# Fitting a nanobody to a Mesonia receiver domain

How can one protein surface cover both hydrocarbon and positive charge? The target, a response regulator receiver domain-containing protein from Mesonia, presents a largely helical site where leucines and an isoleucine lie among lysines. Burying hydrocarbon is generally favorable, but burying a charge is costly unless a polar partner replaces the lost water.

Target sequence: MKICIIDDDKIYQLLMRKLISKIDANITVKVFCNGEDAFNFYKENTCTSEIILLDINMPKMNGWKFLDNIEEKKFKNSKIYLTTSSIAYSDKEKAKKYSIIEDYLVKPLTKEKIRELIKPYII

Starting nanobody: QLQLVESGGGLVQAGGSLRLSCTASGSSDLMGWFRQGPGKEREFVAVIFVRSGYTYYVDSVKGRFTISRDNAKNTLYLQMNSLKSEDTAVYYCAAEDPSSDDLFLYWGKGTRVTVSS

All structures and binding effects here are computed, not measured. Numbering is sequential along each chain and follows no antibody scheme.

Initially, the binder's Phe49, Tyr54 and Tyr56 cover the target stretch from Asp9 to Leu15, while its Phe44 and Asp59 reach target loops at Pro108 and Ser85. The binder loop from Glu96 to Leu103 faces the target's Lys18, Leu19, Lys22, Lys111 and Arg115. Each step mutates the template, meaning the best design so far, and is judged against it.

## Step 1: E96D+D102E

Under E96D+D102E, predicted binding to the target is worse. In the template, binder Glu96 forms salt bridges with target Lys18 and Lys22, and binder Asp102 pairs with target Lys111. The mutations keep both charges but shorten one side chain and lengthen the other, and the variant cannot be placed reliably. Reach may matter, though this step cannot tell us at which position.

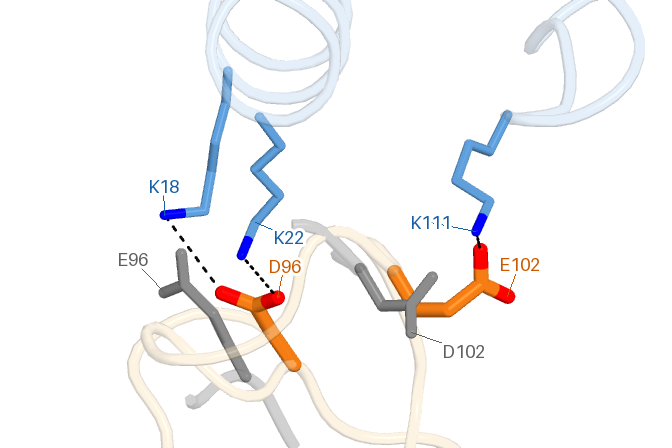
E96D+D102E beside target Lys18, Lys22 and Lys111, with old side chains gray, new ones orange and target residues blue. Throughout, dashed lines are the polar contacts of just the one model drawn; some don't hold up in repeat predictions, and the text doesn't count them.

## Step 2: L103N

It would seem that L103N leaves predicted affinity far lower. Binder Leu103 nestles against target Lys18, Leu19 and Lys22, whereas asparagine yields no dependable complex. Lysine carries a hydrocarbon stem below its charge, so this patch is probably greasier than it sounds and a poor home for an amide.

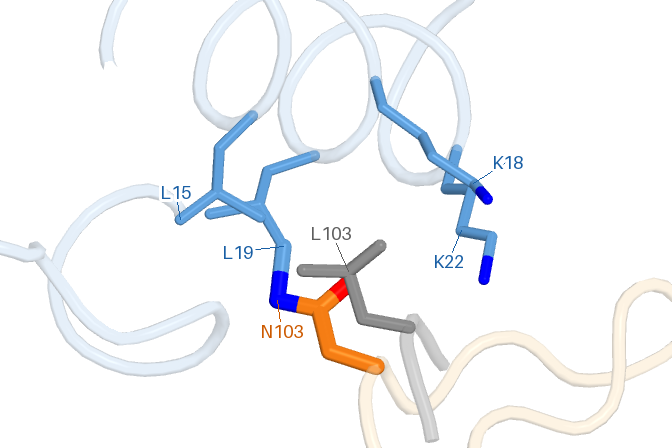
L103N among target Leu15, Lys18, Leu19 and Lys22.

## Step 3: D102E

Should the binder carry D102E alone, its affinity is expected to hold about steady. Glutamate keeps aspartate's packing and salt bridge with target Lys111, although binder Tyr54 loses touch with target Leu14. This tolerance points to E96D as the likelier culprit in step 1. The template stays unchanged.

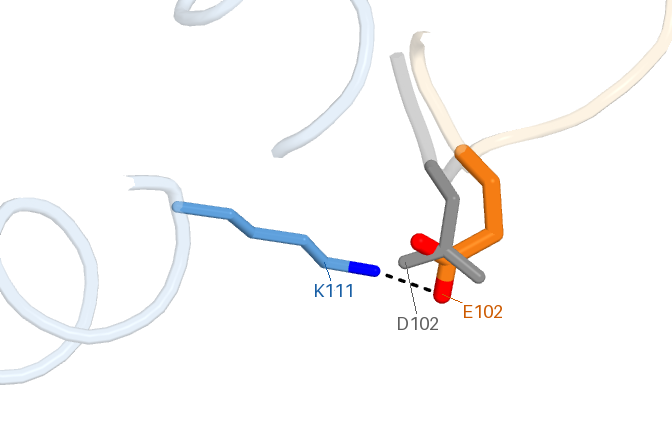
D102E next to target Lys111.

## Step 4: Y54H

Under Y54H, modelled binding is worse. Binder Tyr54 lies against target Ile11 and Leu14. Histidine's smaller, more polar ring may suit these aliphatic neighbors less well, but its placement is too uncertain to tell.

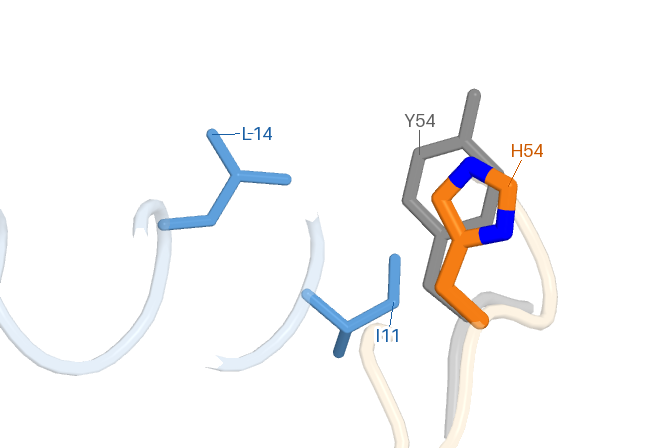
Y54H beside target Ile11 and Leu14.

## Step 5: F49L

F49L appears to leave computed affinity lower. Binder Phe49 spans target Ile11, Leu14 and Leu15, and with leucine no clear binding arrangement emerges. Since leucine is also hydrophobic, the breadth of the ring seems to matter on this helix face.

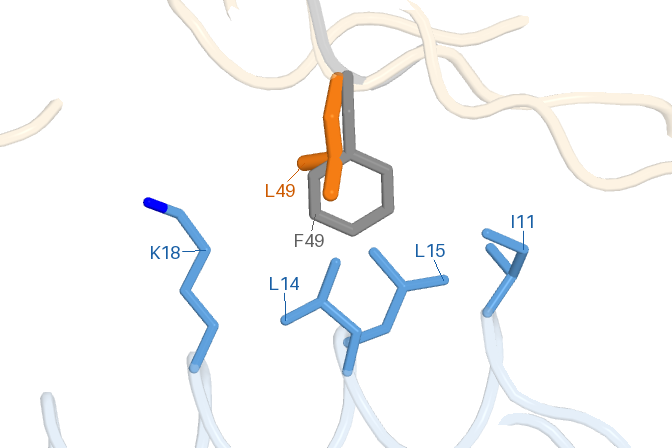
F49L facing target Ile11, Leu14, Leu15 and Lys18.

## Step 6: F49E

Should the binder carry F49E, its affinity is predicted to fall. A carboxylate replaces the ring that covers target Ile11, Leu14 and Leu15, and the complex becomes uncertain. Target Lys18 is close, but any attraction apparently fails to repay the lost hydrophobic cover.

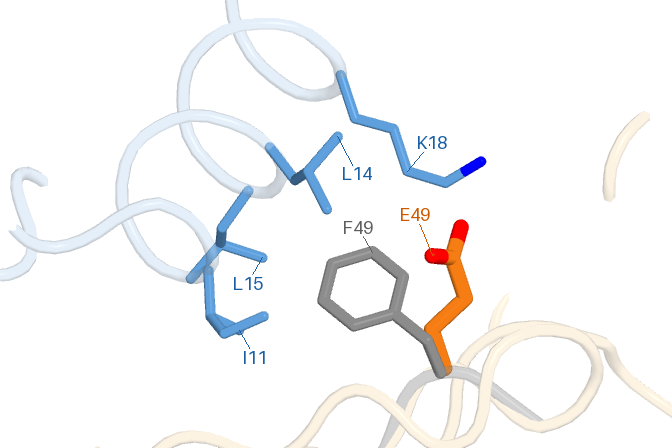
F49E overlaid on the template's pose, with target Ile11, Leu14, Leu15 and Lys18.

## Step 7: P98E

Under P98E, predicted binding is essentially unaffected. Binder Pro98 only grazes target Lys22, and glutamate does the same. An acid near a lysine does not automatically make a salt bridge. The starting design remains the template.

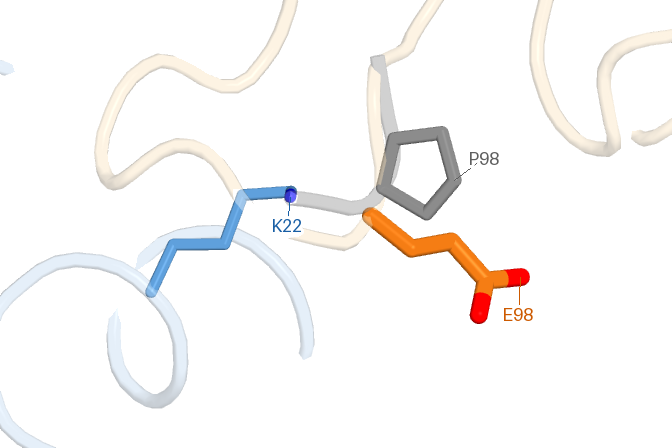
P98E near target Lys22.

## Step 8: Y54G

It would seem that Y54G leaves modelled affinity higher. Glycine gives up tyrosine's packing against target Ile11 and Leu14, retaining only a light touch on Ile11. Elsewhere, binder Phe49 gains contact with target Lys18, and binder Pro98 gains a backbone hydrogen bond to target Lys22. Meanwhile binder Asp101 loses its salt bridge to target Arg115, and binder Asp102 its packing against target Lys111.

Glycine's backbone freedom may let the binder settle better along the helix. Size alone is an unlikely explanation, since histidine is also smaller than tyrosine. Y54G enters the template.

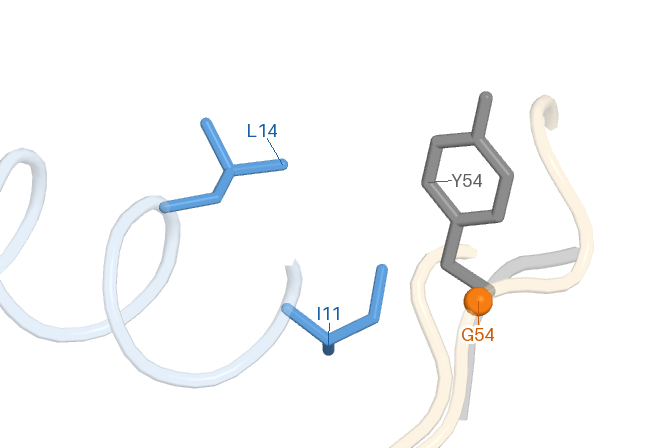
Y54G beside target Ile11 and Leu14.

## Step 9: Y56V

Should the binder carry Y56V, its predicted affinity will fall sharply. Binder Tyr56 contacts target Asp9, Tyr12 and Pro108, linking the helix to neighboring loops. Short, branched valine probably cannot span that distance, and the variant finds no convincing seat.

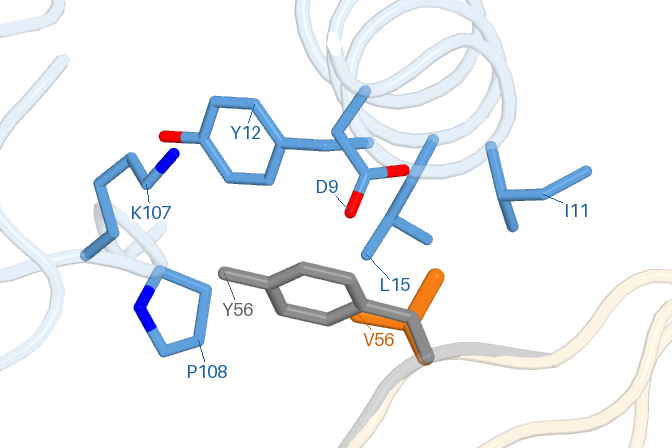
Y56V overlaid on the template's pose, with target Asp9, Ile11, Tyr12, Leu15, Lys107 and Pro108.

## Step 10: T55L

Under T55L, computed binding is worse. Binder Thr55 merely brushes target Ile11, and leucine's extra hydrocarbon achieves no more. The backbone hydrogen bond from binder Pro98 to target Lys22 disappears, which may reflect a small shift across the interface. The local contacts do not explain the decline.

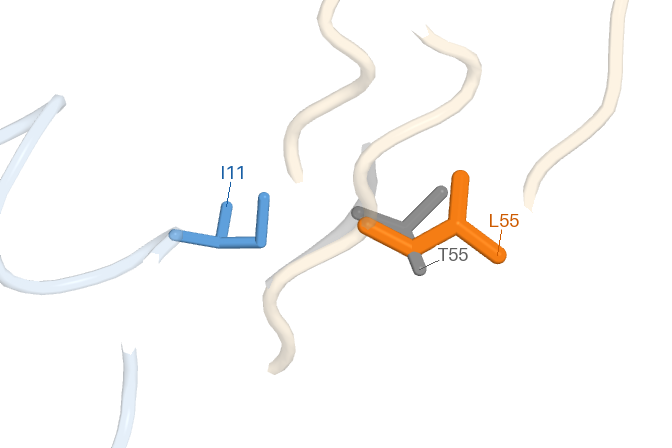
T55L near target Ile11.

## Step 11: F49L+L103Q

F49L+L103Q appears to leave predicted affinity far lower. In the template, binder Phe49 and Leu103 together cover the target helix from Ile11 to Lys22; the variant has no trustworthy placement. F49L is already unfavorable on the earlier template, and glutamine brings an amide to position 103 as asparagine does, so both plausibly contribute.

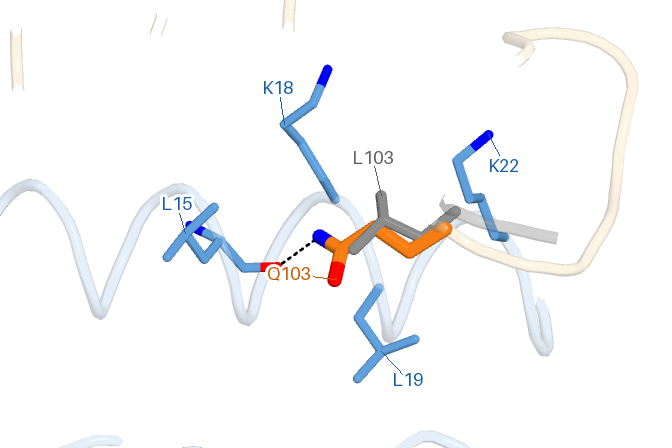
The L103Q mutation among target Leu15, Lys18, Leu19 and Lys22.

## Step 12: L30N+L103I

Should the binder carry L30N+L103I, its affinity is expected to drop steeply. Binder Leu30 lightly touches target Leu15 and Lys18, at the edge of the patch that binder Leu103 occupies. Asparagine adds polarity there, while isoleucine moves the branch at position 103 toward the backbone. The resulting complex is poorly defined, and either mutation or both could be responsible.

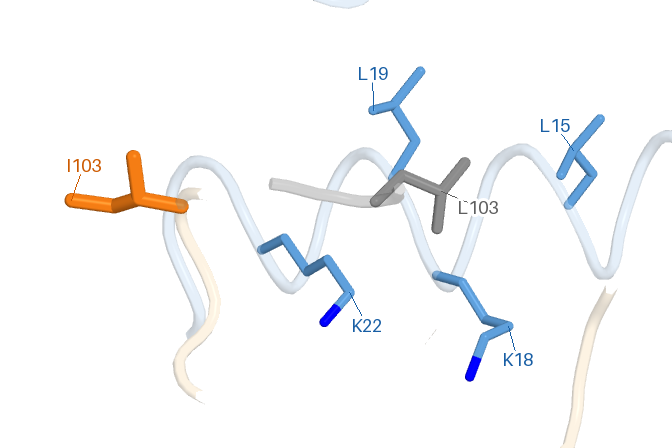
The L103I mutation overlaid on the template's pose, with target Leu15, Lys18, Leu19 and Lys22.

## Step 13: L103H

Under L103H, modelled binding is far worse. Leucine's fit against target Lys18, Leu19 and Lys22 gives way to an unresolved arrangement. A flat, polar ring thus fares poorly here, as the amides do, supporting the inference that this patch prefers an aliphatic partner.

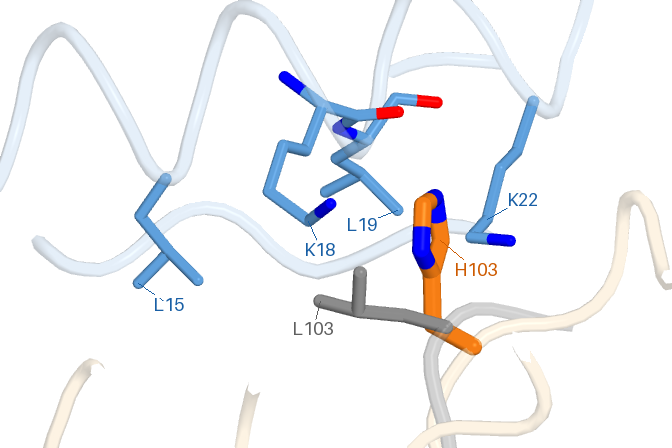
L103H overlaid on the template's pose, with target Leu15, Lys18, Leu19 and Lys22.

## Step 14: E96W

It would seem that E96W leaves computed affinity much lower. Tryptophan adds bulk and removes the carboxylate that pairs with target Lys18 and Lys22, and the binder can no longer be positioned with confidence. Together with steps 1 and 3, this suggests that binder position 96 needs both negative charge and glutamate's reach.

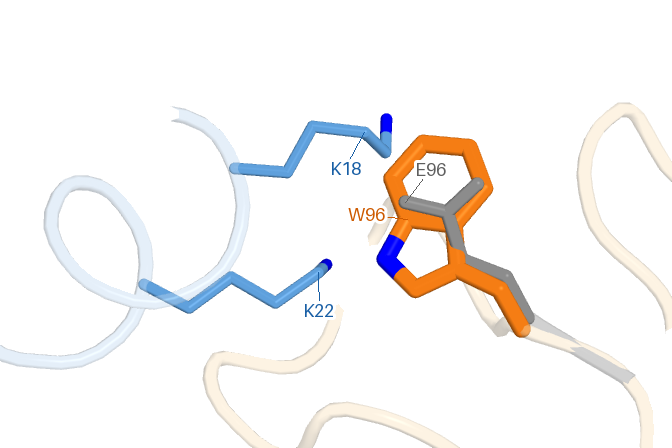
E96W overlaid on the template's pose, with target Lys18 and Lys22.

## Step 15: G54I+T55V

Should the binder carry G54I+T55V, a large fall in affinity is predicted. Binder Gly54 and Thr55 only skim target Ile11, and offering it more hydrocarbon produces no reliable complex. Isoleucine may remove useful backbone freedom, but its effect cannot be separated from the loss of threonine's hydroxyl.

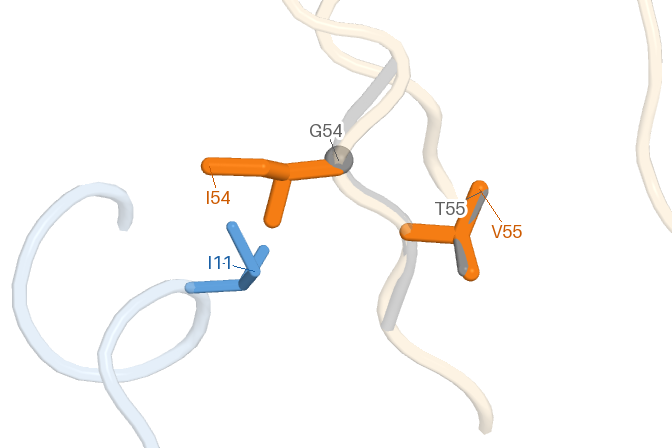
G54I+T55V overlaid on the template's pose, with target Ile11.

## Step 16: L105A

Under L105A, predicted binding is better. Neither leucine nor alanine at binder position 105 keeps a consistent contact with the target, and binder Glu96 actually loses its packing and salt bridge with target Lys22. The contacts do not explain the gain, though an indirect effect on the binder's loop is possible. L105A joins Y54G in the template.

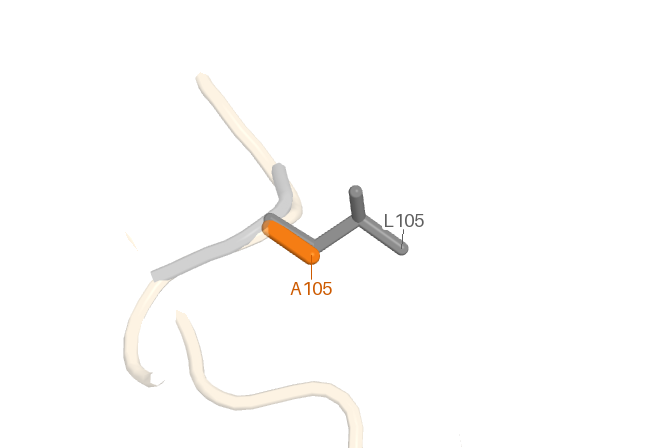
L105A, with no target residue near enough to be drawn.

## Step 17: P98E+F104Y

P98E+F104Y appears to leave modelled affinity higher. Binder Glu98 trades proline's backbone hydrogen bond to target Lys22 for a glancing contact. Binder Tyr104 brushes target Leu15, whereas phenylalanine has no lasting target contact, and binder Glu96 regains its packing and salt bridge with target Lys22.

That restored pairing may underlie the gain. P98E alone is neutral in step 7, but on a different template, so neither mutation can take sole credit. Both are carried forward.

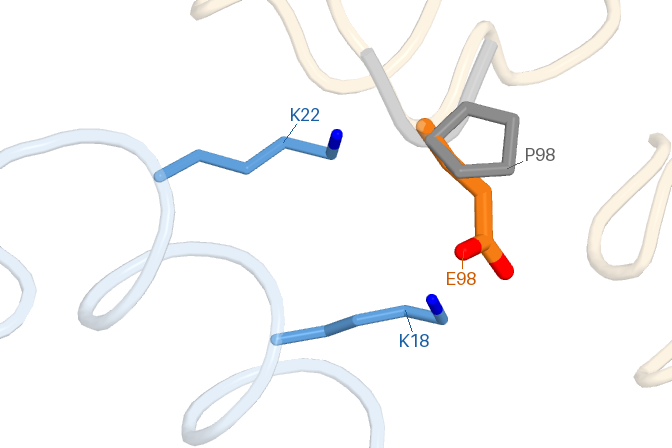
The P98E mutation near target Lys18 and Lys22.

## The design carrying Y54G+P98E+F104Y+L105A

The best design of the series is: QLQLVESGGGLVQAGGSLRLSCTASGSSDLMGWFRQGPGKEREFVAVIFVRSGGTYYVDSVKGRFTISRDNAKNTLYLQMNSLKSEDTAVYYCAAEDESSDDLYAYWGKGTRVTVSS

Its predicted binding is far better than that of the starting nanobody, although confidence in the modelled interface is only moderate.

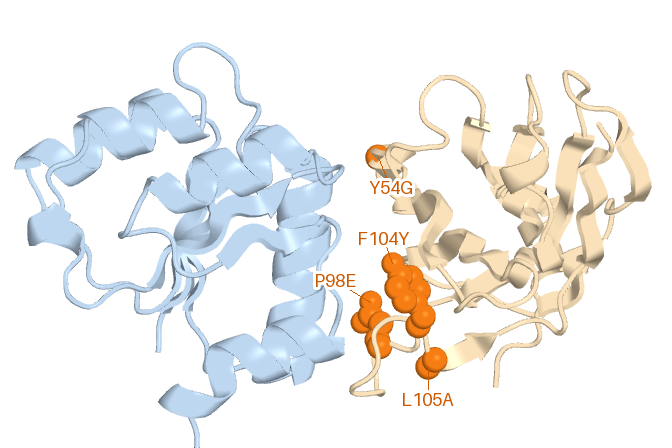
The whole final complex, with the target pale blue, the binder pale orange and the Y54G+P98E+F104Y+L105A changes as orange spheres.

## What this target wants from a binder

The predictions favor well-fitted nonpolar cover along the target helix. That means an aromatic ring at binder position 49, over target Ile11, Leu14, Leu15 and Lys18, and leucine at binder position 103, against target Lys18, Leu19 and Lys22. Binder Tyr56 supplies the reach to span target Asp9, Tyr12 and Pro108.

They also favor acids that can reach the lysines. Binder Glu96 pairs with target Lys18 and Lys22, while either acid at binder position 102 serves target Lys111. Other contacts persist but are untested by mutation: binder Asp97 and Ser100 make backbone hydrogen bonds with target Lys22, binder Asp101 does so with target Lys111, and binder Phe44 and Asp59 rest against target Pro108 and Ser85, respectively.

Around this core, the predictions prefer a binder with small residues at 54 and 105, glycine and alanine, and with Glu98 and Tyr104 together. They disfavor polar residues at 103, loss of the ring at 49 or 56, a shorter acid or a bulky neutral group at 96, and the aliphatic replacements tried at 54 and 55. The favored mutations all leave residues that touch the target lightly or not at all, suggesting that the margins of this interface matter through how they position its core.